A helical minibinder against a bacterial YCII-related domain-containing protein

The target is a bacterial YCII-related domain-containing protein, or possibly one domain of it: MQFVVTAYDHTDPEAFNRRLENRQAHLEGIRAMAKEGTFISGGAILNDEGRMVGSTVHVEFENREALDLWLKSDPYVTGRVWNEIDVREIKLVNITT

The starting binder has 67 residues: SEEEREELIEKIRLQLEDFIDDVEDAIRFARRSGSGSASDRAYLRAMIAYLIRQAFRILALIIELLR

Here is the predicted structure of the unmutated complex.
Amino acid sequence: MQFVVTAYDHTDPEAFNRRLENRQAHLEGIRAMAKEGTFISGGAILNDEGRMVGSTVHVEFENREALDLWLKSDPYVTGRVWNEIDVREIKLVNITT
Amino acid sequence: SEEEREELIEKIRLQLEDFIDDVEDAIRFARRSGSGSASDRAYLRAMIAYLIRQAFRILALIIELLR
Repeated sequence: MQFVVTAYDHTDPEAFNRRLENRQAHLEGIRAMAKEGTFISGGAILNDEGRMVGSTVHVEFENREALDLWLKSDPYVTGRVWNEIDVREIKLVNITT
Repeated sequence: SEEEREELIEKIRLQLEDFIDDVEDAIRFARRSGSGSASDRAYLRAMIAYLIRQAFRILALIIELLR
């Protein structure tokens, strides 16, 4: 099953510092997921001023329960970077160039 | 071991790639904000402080190759 995860960061003054502190561990987890085929694509959501305010991720998991286990362990969740998390099932197209 | 050395070399390469991406993000933000507000300068300072910490971590890993 493929999902889009759209997450917005906490808005307290320290939220961006928590994102920076957890970035390395988050990317290590994302690389492990990419190697397994569970991470497809993603990146930071920017506001109109160009500040990082969230993340969007395309993932593939066996089911919703497997996705929920990942979210419980992701450093951006455990490190209180992501506040509001939306999950929706999607179907990605295969476009080769 | 030779395997441990190759793993260390690969770890350094990945952290350099991430570091370059983070530098590009800081440059992009600096260009977009121009002379910027006080809060824009504070945001850029946080990005720069992070870059400095990551640069030292990468140097420490490179020094580890001497073991």

The site has a helical side, where the target presents F16, L20, E21, R23, Q24 and R31, and a loop running from N47 to M52, just after the strand residue L46. The binder's first helix reaches from target R31 past R23 to that loop, and its second lies along target R51, F16, L20 and Q24.

All structures and binding effects here are computed, with none measured at the bench. Each mutant is built on the best design so far, the template, and compared with it.

The R32S swap is predicted to be neutral for binding. In the first helix, binder R32 hydrogen-bonds to the backbone of target D48 and rests against E49 and G50, whereas serine only grazes E49. Those arginine contacts apparently add little, and the template stays unchanged.

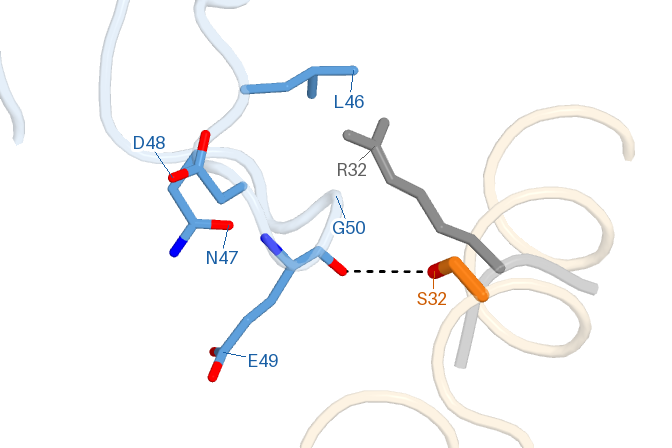
R32S beside target L46 through G50, with the old side chain in gray, the new one in orange and target residues in blue. Each close-up shows one of several predicted models, with close polar atoms joined by dashes; the discussion ignores those that don't recur across predictions.

Modelling suggests that Y43Q hinders recognition of the target. From the second helix, binder Y43 lies against target F16 and R51 and hydrogen-bonds to the backbone of M52, linking both sides of the site. Glutamine yields no reliable bound structure, plausibly because it cannot replace the ring's broad surface. Y43 stays.

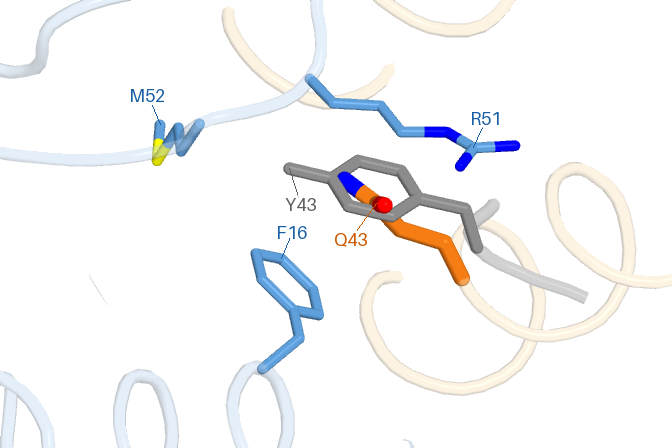
Y43Q with target F16, R51 and M52.

If Y43E and R57L were made together, binding would probably be severely compromised. Along with the tyrosine, the binder gives up the hydrogen bond from its R57 to target Q24, and the complex cannot be modelled with confidence. Losing the ring is a likely cause, given Y43Q, but the two swaps' shares are unknown. Neither is kept.

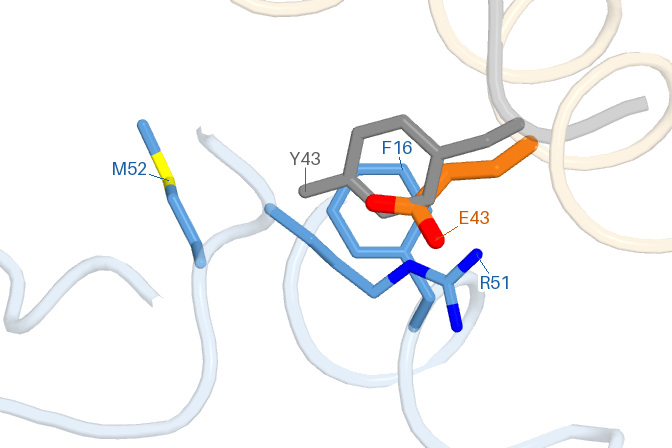
Y43E with target F16, R51 and M52.

What Y43E with R57P does, in the prediction, is sharply reduce binding. The same side chains are lost, and again the binder has no dependable placement. Proline may also disturb the second helix, although the leucine version fares badly without it. This pair is dropped too.

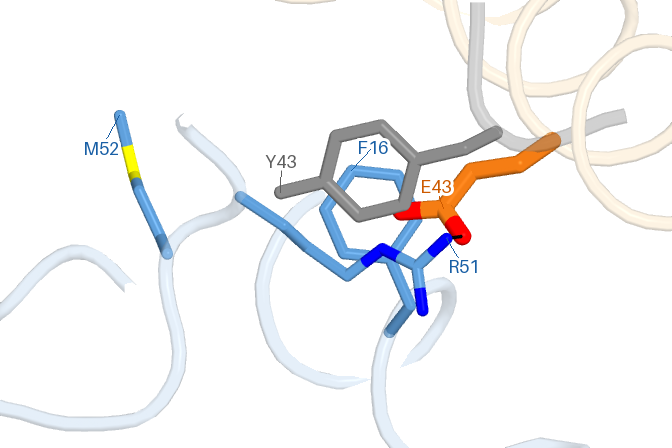
Y43E, from the pairing with R57P, near target F16, R51 and M52.

If Y50L is applied to the binder, binding is expected to go down. Binder Y50, in the second helix, covers target L20 and R23, while leucine reaches only L20. A smaller hydrophobic group seems a poor substitute for the ring on this surface, so the template keeps tyrosine.

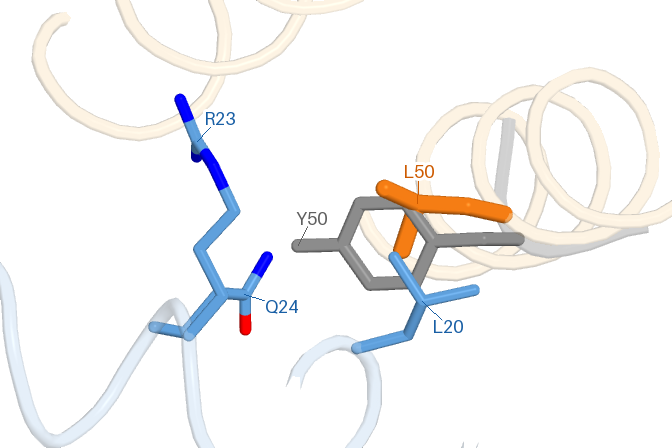
Y50L with target L20, R23 and Q24.

The F29R swap hurts predicted binding badly. Binder F29, in the first helix, sits against target G50 and R51, where the glycine leaves the backbone accessible to a flat ring. The mutant gives no trustworthy complex. Presumably arginine both forfeits that fit and brings positive charge up to target R51. F29 is retained.

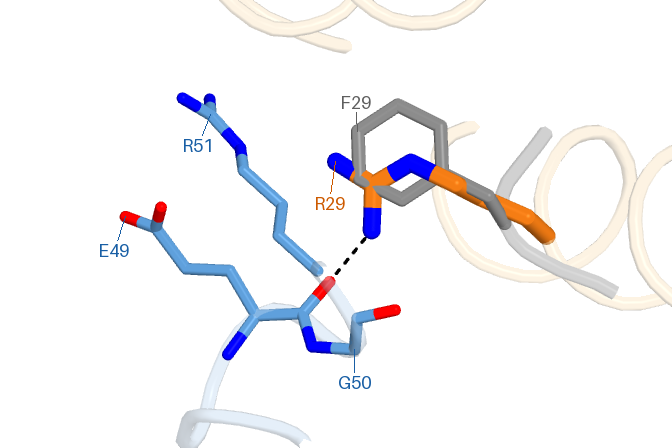
F29R with target E49, G50 and R51.

The calculations suggest that D22V with S39A enhances recognition of the target. In the first helix, valine keeps the aspartate's packing against target R23 but loses its salt bridge. In the second, alanine scarcely reaches target R51, to which serine hydrogen-bonds. Elsewhere, binder D18 pairs with target R23 and binder R53 with target E21, while binder Y50 slips off R23. The new salt bridges may outweigh the losses, and alanine suits a helix, but neither swap can be credited alone. This mutant becomes the template.

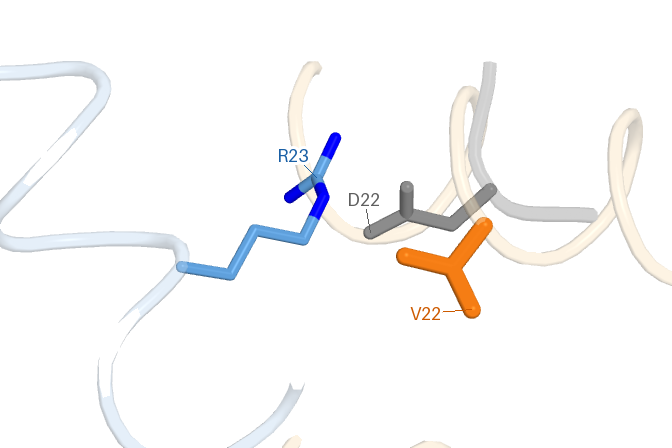
D22V with target R23.

With D25Y, binding would probably be improved. Binder D25, in the first helix, simply rests against target M52. Tyrosine contacts both L46 and M52 and hydrogen-bonds to the target backbone at G50 and M52, so it appears to satisfy the loop's greasy side chains and polar main chain together. Binder E17 also gains a salt bridge to target R31, binder D18 meets target L27, and binder R32 bonds to the backbone of target D48. Y25 is carried forward.

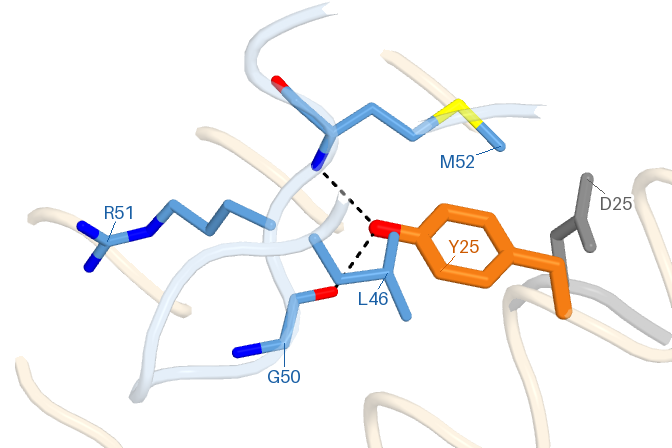
D25Y with target L46, G50, R51 and M52.

M47I essentially leaves predicted binding as it was. Methionine and isoleucine both reach target F16 from the second helix, suggesting some freedom in hydrophobic shape. The salt bridges from binder R53 and R57 to target E21 disappear at no evident cost. The template keeps M47.

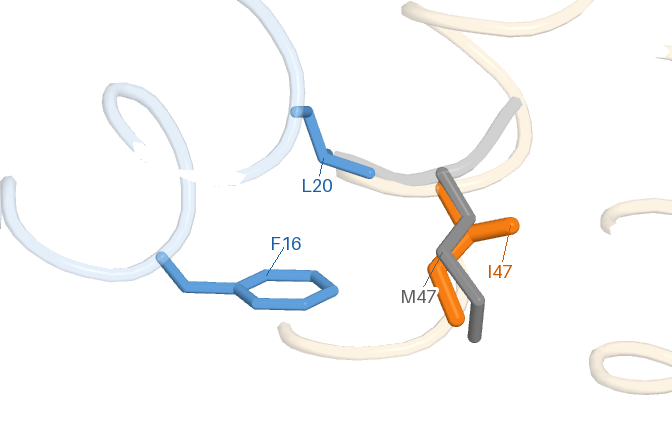
M47I with target F16 and L20.

With L14N in the binder, computed binding goes up. Leucine at this first-helix position only leans on target R31. Asparagine preserves that contact and adds hydrogen bonds to the arginine through both side chain and backbone, which probably makes it a better partner for the charged guanidinium group. N14 joins the template.

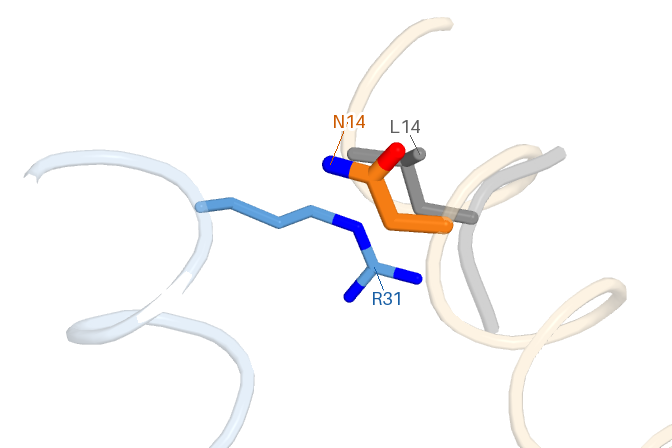
L14N with target R31.

The Y50R swap is predicted to hurt binding. Arginine still lies against target L20, and even hydrogen-bonds to its backbone, but brings a like charge close to target R23. Binder D18 trades its salt bridge with target R31 for one with R23, binder Y25 leaves target L46, and binder Q15 replaces Q54 in bonding to target Q24. Repulsion may contribute, but since leucine also falls short, the ring itself seems to matter. Y50 stays.

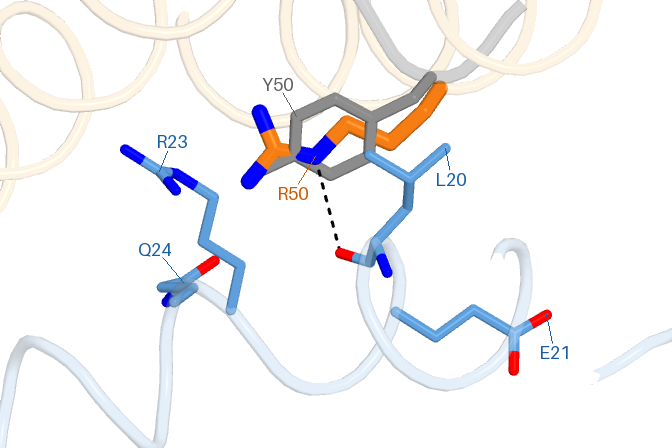
Y50R with target L20, E21, R23 and Q24.

Our model suggests that V22D with Q54T has little effect on recognition. Aspartate restores the salt bridge to target R23, while the shorter threonine, in the second helix, loses the hydrogen bond to target Q24. Binder Y50 and R57 settle against target R23 and Q24, respectively. Meanwhile binder Y25 loses its bond to the target M52 backbone, binder M47 leaves target F16, and binder R53 parts from target E21. Gains and losses may cancel, and neither swap is adopted.

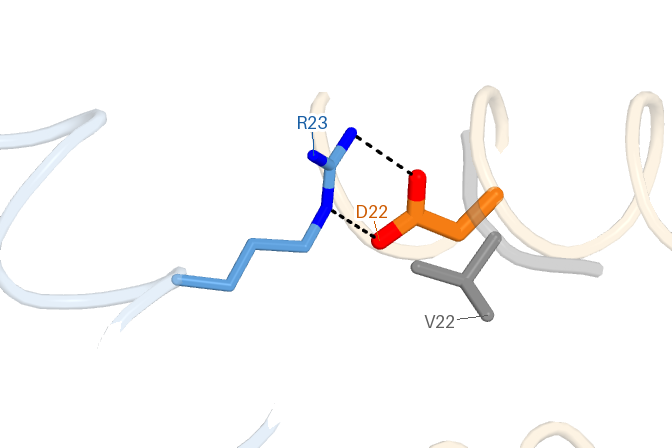
V22D with target R23.

If A42K and R57E were made, both in the second helix, binding would probably be much the same. Binder position 42 has no lasting contact with the target either way. Reversing the charge at 57 exchanges a salt bridge to target E21 for a hydrogen bond to target Q24, while binder R53 and Q54 lose their respective links to those residues. This polar patch looks forgiving, and the template stands.

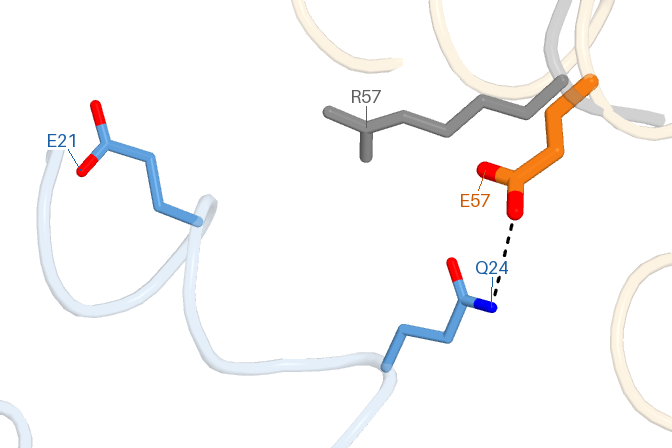
R57E with target E21 and Q24.

What Q15R with V22D does, basically, is leave modelled binding where it was. In the first helix, binder position 15 moves from touching target Q24 to a salt bridge with target E28, and binder D22 again pairs with target R23. Binder Y50 gains contact with target R23 and a hydrogen bond to Q24, binder Q54 now merely touches Q24, and binder R53 loses target E21. The new charge pairs bring no apparent net benefit and are not kept.

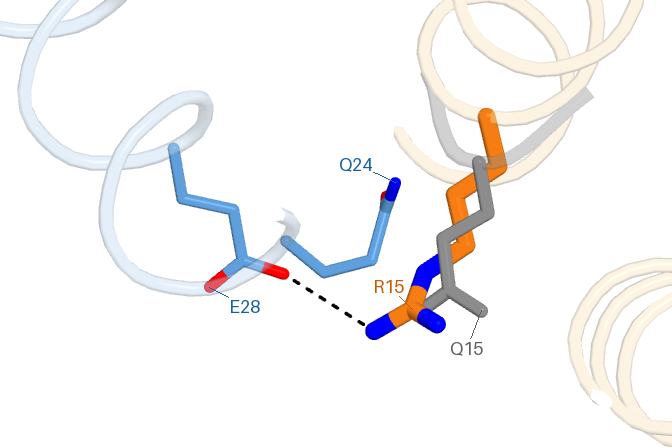
Q15R with target Q24 and E28.

If M47L and Q54T are applied, binding is expected to stay flat. Leucine takes over the methionine's contact with target F16, and threonine again lets go of target Q24. Binder Y50 picks up target R23 as binder R53 releases target E21. Another hydrophobic residue seems adequate at 47, but the template is unchanged.

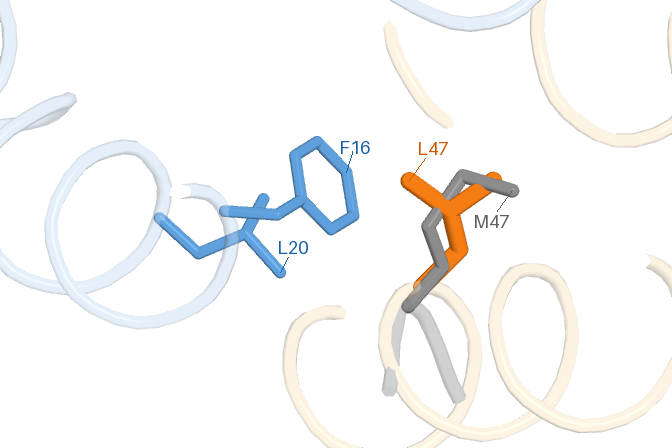
M47L with target F16 and L20.

The M47R swap greatly weakens predicted binding. Where methionine lies against target F16, arginine gives no convincing bound arrangement. Since isoleucine and leucine are tolerated, the likely problem is placing a charge against a hydrophobic patch. M47 stays.

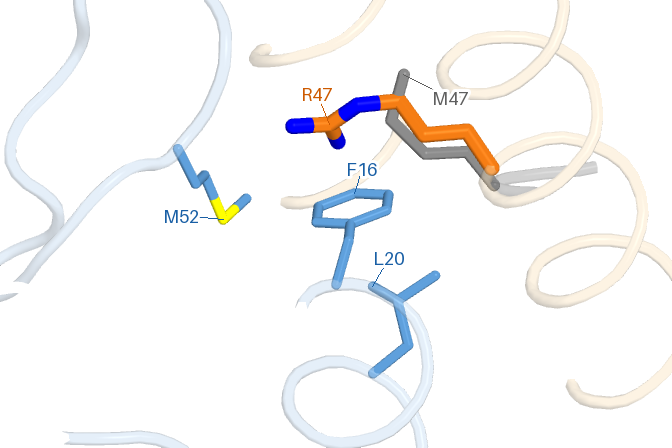
M47R with target F16, L20 and M52.

The best design carries L14N, D22V, D25Y and S39A, has a confidently modelled interface, and is predicted to bind far better than the start: SEEEREELIEKIRNQLEDFIDVVEYAIRFARRSGSGSAADRAYLRAMIAYLIRQAFRILALIIELLR

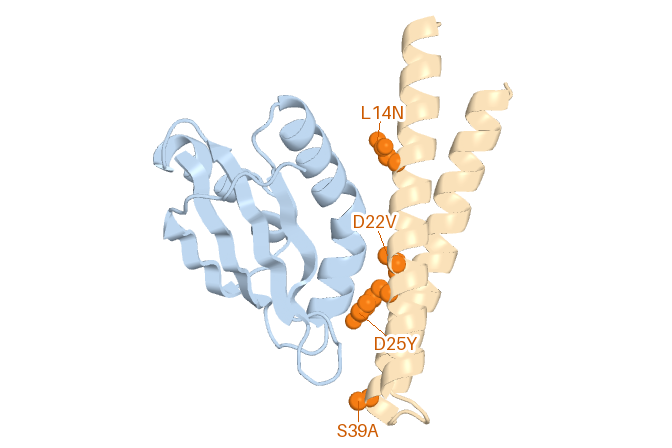
The whole final complex, with the target in pale blue, the binder in pale orange and side chains that differ from the start as orange spheres.

The predictions favor a binder with an aromatic center: Y25 and F29 against the target loop, Y43 between that loop and target F16, and Y50 over target L20. Tyrosine seems especially suitable at binder positions 25 and 43, where it combines packing with hydrogen bonds to the target backbone. Binder position 47 calls for a hydrophobic side chain facing target F16, and position 14 does better with asparagine than leucine beside target R31. Binder V22 and A39 are favored as a pair, although aspartate returns to 22 alongside other swaps without clear cost.

There is more latitude at binder positions 15, 32, 42, 54 and 57, where several mutants alter polar side chains with little predicted effect. The things to avoid are giving up the rings at 29, 43 or 50, putting arginine at 29, 47 or 50 and, on general chemical grounds, placing proline within a helix.